# Varying a nanobody against acyl carrier protein

Target, acyl carrier protein from Erwiniaceae: MVDKNIEKSVFDLIETYNGPGLFSSKRPVLKRETDLNDDFRMLPEDAYDLLVKYAETFNLNPKDINFQRYFPDDLSAPHAPITIDLLIRSAEIGVWQDIKL

Starting nanobody, numbered sequentially along its chain: EVQLVESGGGLVKPGGSLRLSCAASGFTVSSYVMAWFRQAPGKEREFVSAIRVFGRTFYADSVKGRFTISRDNAKNSLYLQMNSLRAEDTAVYYCAALGGVDPTPSGPEDYDYWGQGTLVTVSS

Predicted structure:
């Protein structure tokens, strides 16, 4: 898919995960700087499923995405940021724009 | 260089226990889906157990309740605790790794890296 509105398509995909959950009654406003872990606070299972769908939708190699880098087993441990901007830039370029697995 | 090296296989009587180990180098086990497969003589390689990057575990029906998969991130190792062993558990056991974001544990054709295997024989 060659879509000049890749930014909108990435936001639309992420918005499908934006709703009241077991642990949150508020729907945050998503921005390019929003970190899927620290800001959007996705459950790891949901973030993993999102990234699987994202890679398929935007024809990225899913083997490049190091999930543990952004959502380590110990959720209190330091991690790299995973922003919507990273997802948009990676989709626009066609290659994961952070350290590959 | 990526390497997976299995150990802990051997001869054990029915009802016994063994603990298999898989030492990984060249990558971090916590960043991969790690799995155990096994292959009995004349049979296809079959799924035994897997652990996903966020720690969720999966087991073949034939081993549920008897086998436990685990990993030790500090030692970069994967384990399979095998209890209540049966003759039908006799096989070469393989450690395997699948990188990236994968929605479910896959068949053997999807795994990127494999160990050489360790033989488990369950016999009187």
């Amino acid at each position: 898919m060659v879509d000049k509105n890749i930014e909108k398509s990435v936001f639309d995909l992420i918005e499908t995960y934006n709703g009241p959950g077991l642990f949150s009654s508020k729907r945050p406003v998503l921005k390019r700087e929003t970190d899927l872990n620290d800001d959007f606070r996705m459950l790891p299972e949901d973030a993993y499923d999102l990234l699987v769908k994202y890679a398929e939708t935007f024809n990225l190699n899913p083997k490049d995405i190091n999930f543990q880098r952004y959502f380590p087993d110990d959720l209190s441990a330091p991690h790299a940021p995973i922003t919507i901007d990273l997802l948009i830039r990676s989709a626009e370029i066609g290659v994961w724009q952070d350290i590959k697995l | 260089e990526v390497q997976l090296v299995e150990s802990g296989g051997g001869l054990v009587k029915p009802g016994g226990s063994l603990r298999l180990s898989c030492a990984a180098s060249g990558f971090t086990v916590s960043s991969y889906v790690m799995a155990w497969f096994r292959q009995a003589p004349g049979k296809e390689r079959e799924f035994v157990s897997a652990i996903r990057v966020f720690g969720r575990t999966f087991y073949a029906d034939s081993v549920k309740g008897r086998f436990t998969i685990s990993r030790d991130n500090a030692k970069n190792s994967l384990y399979l605790q095998m209890n209540s062993l049966r003759a039908e558990d006799t096989a070469v056991y393989y450690c395997a790794a699948l990188g990236g974001v994968d929605p479910t544990p896959s068949g053997p054709e999807d795994y990127d890296y494999w160990g050489q295997g360790t033989l488990v024989t369950v016999s009187s």

All structures and all changes in binding described here are computed, not measured.

## The edge of CDR2

Round 1. Which word fits the predicted binding of the R56K variant: stronger or weaker?

Result: Stronger. Binder R56 only grazes target E45, and the lysine keeps the charge but has no stable partner. Elsewhere, binder S30 gains a hydrogen bond to target D73 and binder S31 settles against target Q68, so the benefit may be indirect. This variant becomes the parent sequence for the next comparison.

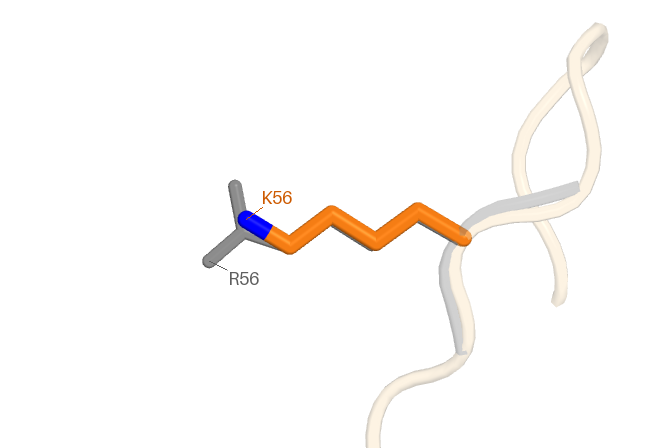
R56K, with the old side chain in gray overlaid on the new in orange; target residues, blue in close-ups, are too distant to appear here. Here and below, any dashes link polar atoms that lie close in one sampled model; the description keeps to bonds found in a majority of the models.

## CDR3 and the hydrophobic pocket

Round 2. Would S31T/V101F be expected to bind any differently from the parent sequence?

Result: Yes, far more weakly. In the parent, binder V101 fills a hydrophobic pocket of target Y48, L51, V52, P62 and I65, with a backbone hydrogen bond to P62. Binder S31, in CDR1, hydrogen-bonds to target Q68. The variant cannot be placed reliably on the target. Phenylalanine may overfill the pocket, though S31T could contribute. The parent stays.

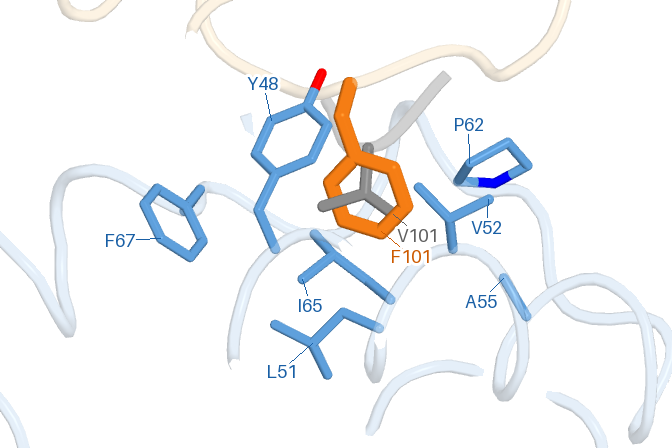
V101F among target Y48, L51, V52, P62 and I65.

Round 3. In short, what is the expected effect of G100Y/V101Y?

Result: It is expected to diminish binding greatly. The parent's G100 backbone hydrogen-bonds to target Y48, next to the pocket-filling valine. With two tyrosines here, no convincing complex emerges, plausibly because the rings lack room. Neither mutation is kept.

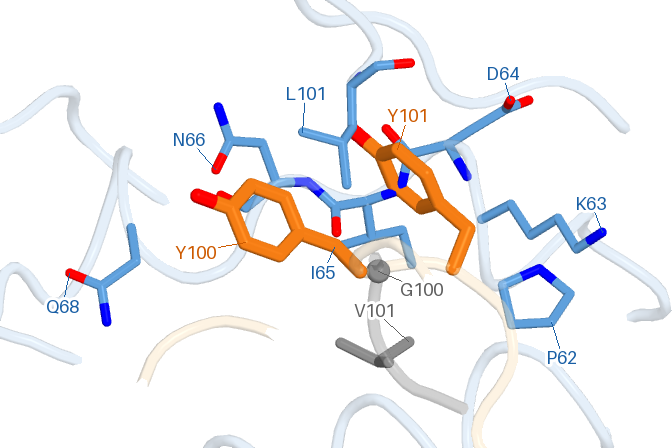
G100Y/V101Y overlaid on the parent's pose, near target P62, K63, I65 and N66.

Round 4. Is V33T/R52L/V101I predicted to weaken the interaction?

Result: No, the modelled interaction tightens. In CDR2, binder R52 only brushes target Y48, D49 and V52, whereas leucine rests against Y48. Binder I101 holds the pocket contacts except target I65, and binder position 33 still only skims Y48. Binder Y32 gains packing with target L101, binder V53 meets target F67, and binder K56 forms a salt bridge with target E45. The contacts gained in round 1 fade, as does that of binder L98 with target K63. A nonpolar neighbor may suit Y48, but the mutations cannot be credited separately. All three carry forward.

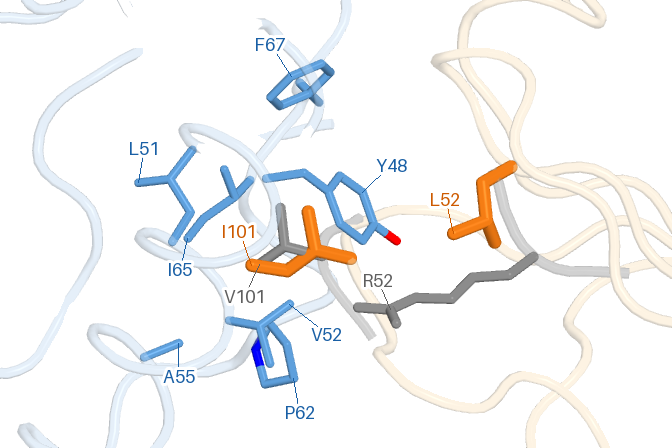
V101I and R52L with target Y48, L51, V52, P62 and I65.

## Charged contacts around the pocket

Round 5. Is G99S/D112N predicted to strengthen or weaken binding?

Result: It is predicted to weaken it. Binder D112, in CDR3, forms a salt bridge with target K63 that neutral asparagine cannot make, while binder S99 adds only glancing contacts. Salt bridges from binder K56 and R71 to target E45 and D73, respectively, also go. The lost charge pairs probably outweigh gains such as hydrogen bonds from binder S31 to target Q68 and D73. The parent is retained.

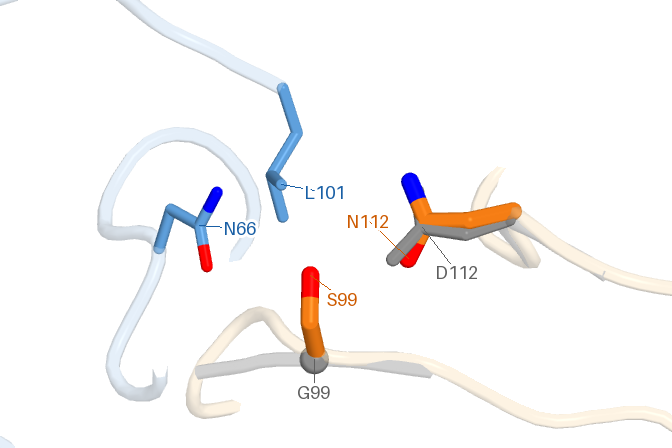
G99S/D112N near target N66 and L101, with the parent overlaid on the new pose.

Round 6. True or false: with S30R/I101M, predicted binding falls below that of the parent sequence?

Result: True. Binder S30 hardly reaches target Q68 and D73, while arginine lies against both and forms a salt bridge with D73. Binder M101 keeps isoleucine's contacts and adds target I65 and F67. These gains do not explain the decline, although ordering two long, flexible side chains may carry a cost. Both mutations are dropped.

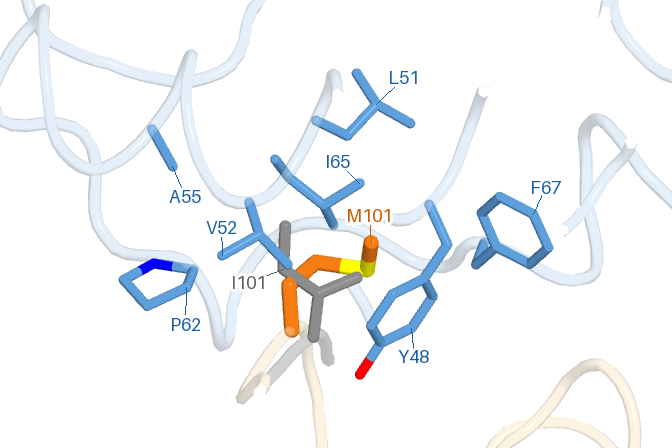
I101M among target Y48, L51, V52, P62, I65 and F67.

## The loops around target Y48

Round 7. Is predicted binding stronger or weaker with V53P/I101V/D102V?

Result: Stronger. Valine at binder 101 recovers contact with target I65. Binder P53 stays against target Y48 but gives up target F67. Binder position 102 hydrogen-bonds to Y48 through its backbone, so the bond survives the mutation. Proline may stiffen CDR2, and removing a charge beside a hydrophobic patch may help, but neither effect is isolated. This is the new parent sequence.

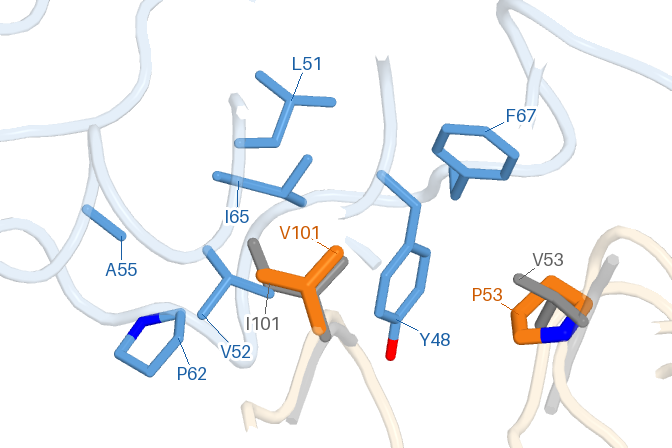
I101V and V53P with target Y48, V52, P62, I65 and F67.

Round 8. Would S31N/F54K/V101Y change how well the nanobody is predicted to bind?

Result: Yes, it is predicted to bind far more weakly. The parent's F54 lies against target P44, E45, Y48 and F67, its V101 fills the pocket, and its S31 makes only light contact. The variant has no dependable bound structure. An aromatic ring at binder 101 is again a likely cause, though the other mutations may share the blame. The parent stands.

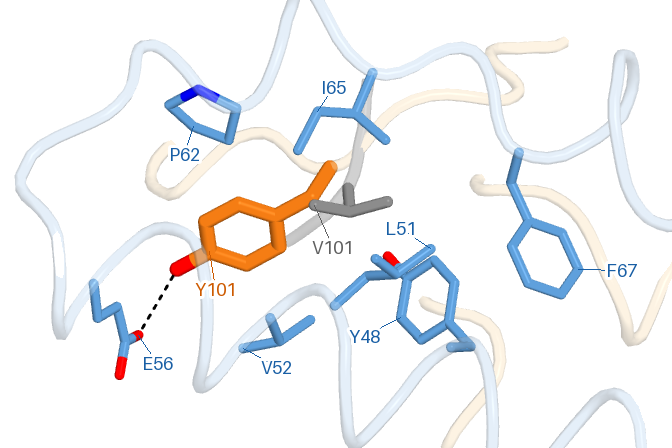
V101Y among target Y48, L51, V52, E56, P62 and I65.

Round 9. What effect should we expect from S30N/G100K?

Result: A large drop in predicted binding. The parent's S30 lies at the margin near target Q68 and D73, while its G100 passes close to target Y48, P62, K63, I65 and L101. No reliable pose is found for the variant. Lysine may crowd this gap and bring a like charge near target K63. Neither mutation carries forward.

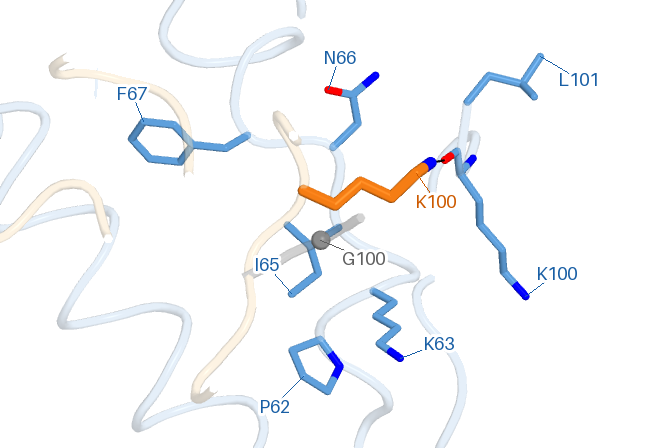
Binder mutation G100K beside target P62, K63, I65, K100 and L101.

Round 10. Does L52F/G99S/G100L weaken the modelled interaction?

Result: Yes, severely. In the parent, L52 leans on target Y48, and G99 and G100 skim the surface near target K63 and L101. The variant's placement is too uncertain to read contacts from. Filling the space beside the glycines may obstruct CDR3, though the ring at binder 52 could also interfere. The parent is unchanged.

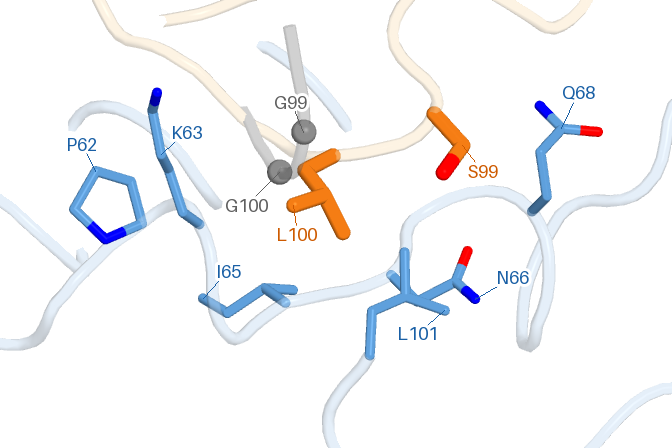
G100L and G99S near target P62, K63, I65, N66 and L101.

Round 11. Does the prediction for L52P/F54S point to stronger or weaker binding?

Result: Stronger. Binder P52 still meets target Y48, and binder S54 keeps target Y48 and F67 while releasing P44 and E45. Binder S30 now rests on target Q68, binder S31 hydrogen-bonds to target N66, and the binder's G100 backbone bonds to Y48. Binder K56 loses its salt bridge to target E45, and binder D110 its backbone hydrogen bond to target K63. A more compact CDR2 may let the neighboring loops seat better. Both mutations join the parent sequence.

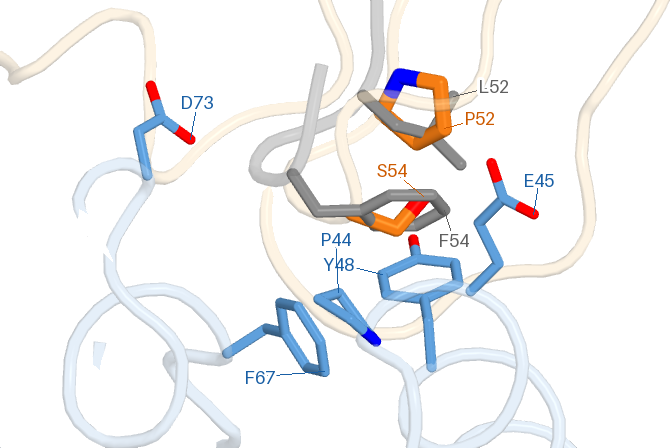
F54S and L52P with target P44, E45, Y48, F67 and D73.

Round 12. True or false: P52R/V101L is expected to bind less well than the parent sequence?

Result: True. Binder R52 keeps contact with target Y48 and adds a salt bridge to target D49, and leucine at binder 101 touches the same pocket residues as valine. However, binder S31 loses its bond to target N66, and binder V102 leaves target P62. Leucine's shape or the loss of proline's rigidity may shift the loops. The variant is set aside.

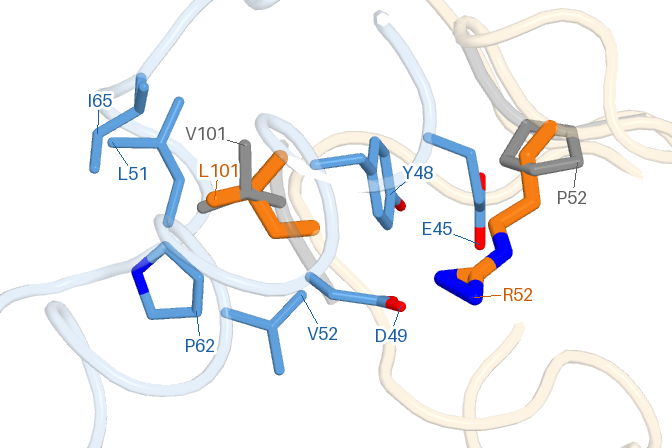
V101L and P52R with target Y48, D49, L51, V52, P62 and I65.

Round 13. Choose a word for the computed binding of S30T/S54F/V101M: stronger or weaker?

Result: Weaker, by a wide margin. Binder M101 gains target F67 and a backbone bond to target K63 but loses target V52. Binder F54 reaches target P44 and D73 but leaves Y48, and binder T30 trades packing on target Q68 for hydrogen bonds to Q68 and D73. Binder S31, Y32 and P53 lose target N66, L101 and F67, respectively, which suggests a poorer overall fit. The parent stays.

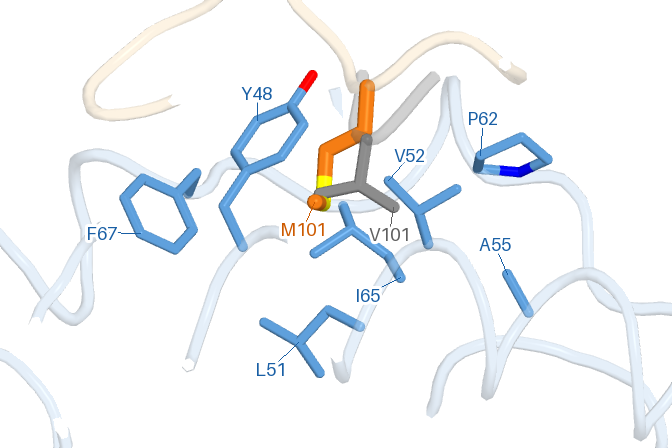
V101M among target Y48, L51, V52, P62, I65 and F67.

Round 14. Would G100N be predicted to bind any differently from the parent sequence?

Result: Yes, far more weakly. The parent's G100 backbone hydrogen-bonds to target Y48, and asparagine leaves no credible complex. This single mutation isolates the position. Like the tyrosine, lysine and leucine variants, it suggests that the loop needs glycine's small size or unusual backbone angles. Glycine is kept.

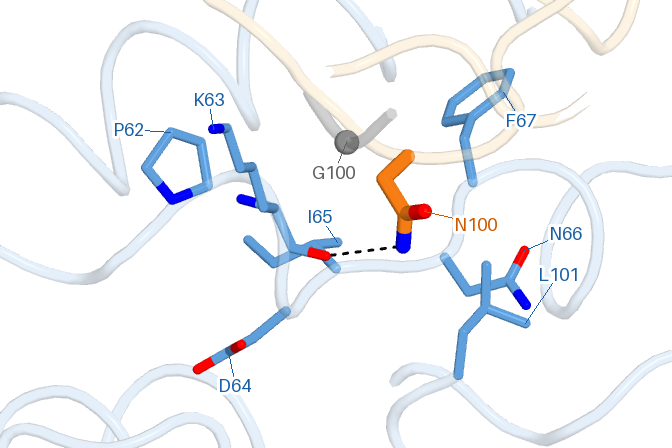
G100N beside target P62, K63, D64, I65 and N66.

## The flanks of the interface

Round 15. Briefly, how is S31T/P52F/P53V expected to affect binding?

Result: It is expected to diminish it sharply. The parent's S31 hydrogen-bonds to target N66, both prolines lie against target Y48, and P53 also meets target F67. The variant yields no trustworthy pose. Earlier parents accommodate V53, whereas T31 and F52 each appear in another poorly faring variant, so these two are more suspect, though neither is tested alone. The parent is retained.

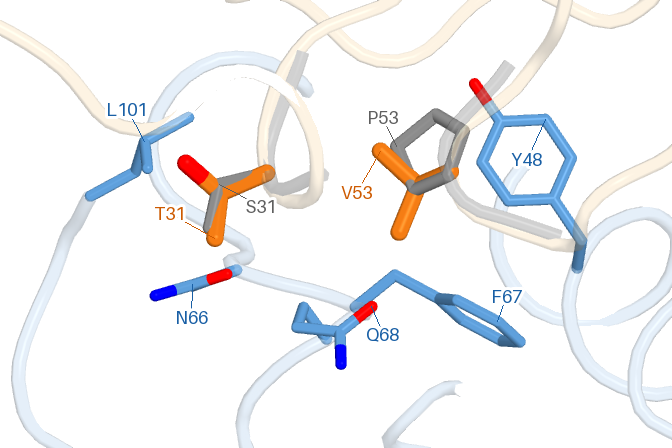
P53V and S31T overlaid on the parent's pose, near target Y48, N66, F67 and Q68.

Round 16. Is S54W/G100L/P103K predicted to loosen the interaction?

Result: Yes, greatly. The parent's S54 contacts target Y48 and F67, its G100 bonds to Y48, and its P103 sits against target V52. The variant's binding mode is unresolved. Losing G100 could be enough, judging by round 14, although a bulky tryptophan and a charge beside V52 may add to the harm. None is kept.

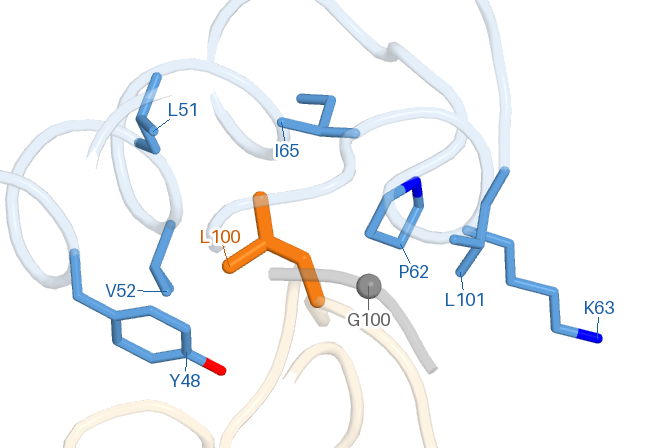
G100L with target Y48, P62, K63, I65 and L101.

Round 17. Is D112E predicted to strengthen or weaken binding?

Result: It is predicted to weaken it greatly. Binder D112 forms a salt bridge with target K63, and although glutamate keeps the charge, no reliable complex is obtained. The extra methylene may misplace the carboxylate or disturb CDR3. Aspartate stays.

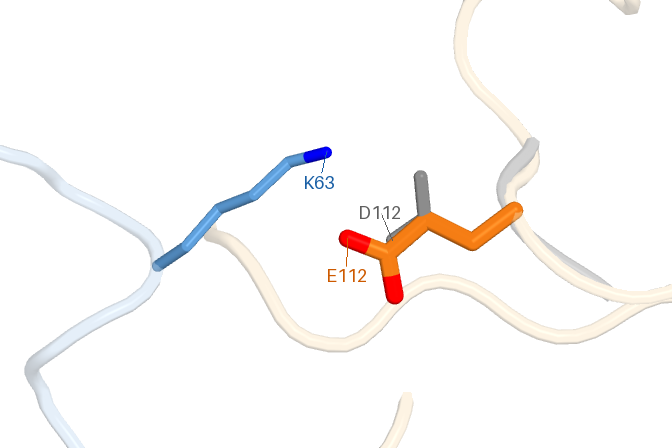
D112E overlaid on the parent's pose, beside target K63.

## The whole interface

The best design is the parent sequence from round 11, predicted to bind far better than the starting nanobody. It carries V33T/R52P/V53P/F54S/R56K/D102V.

Its sequence: EVQLVESGGGLVKPGGSLRLSCAASGFTVSSYTMAWFRQAPGKEREFVSAIPPSGKTFYADSVKGRFTISRDNAKNSLYLQMNSLRAEDTAVYYCAALGGVVPTPSGPEDYDYWGQGTLVTVSS

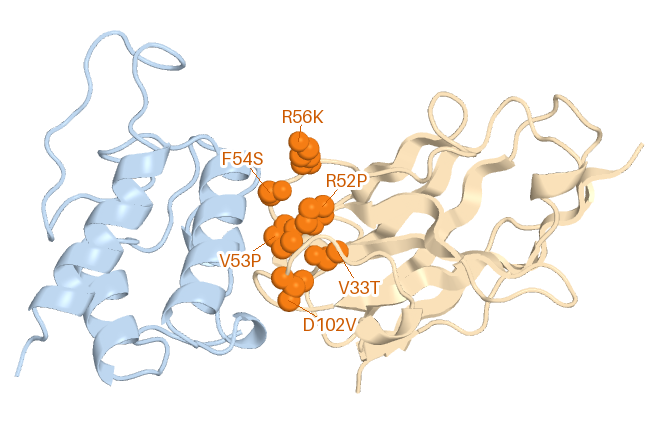
The final complex, with the target in pale blue, the binder in pale orange and side chains that differ from the start as orange spheres.

The predictions favor a compact, beta-branched hydrophobic residue at binder 101, in the pocket of target Y48, L51, V52, P62 and I65. Valine and isoleucine appear in improved variants, leucine and methionine in poorer ones, and aromatics in much poorer ones, always alongside other mutations. The clearest preferences, each supported by a single mutation, are glycine at binder 100 and aspartate at binder 112, opposite target K63.

Around target Y48 and F67, the predictions favor compact binder residues: P52, P53 and S54 in CDR2, with K56 at the edge. Binder V102 and P103 extend the nonpolar contact to target P62 and V52. At the rim, the best design keeps serines at binder 30 and 31 facing target Q68 and N66, binder Y32 against target L101, and framework R71 and N73 paired with target D73.

The predictions disfavor a side chain at binder 100, long or aromatic residues at 101, and even conservative replacements at 112. Extra contacts alone are a poor guide, since variants that add a salt bridge through binder R30 or R52 are still predicted to bind less well.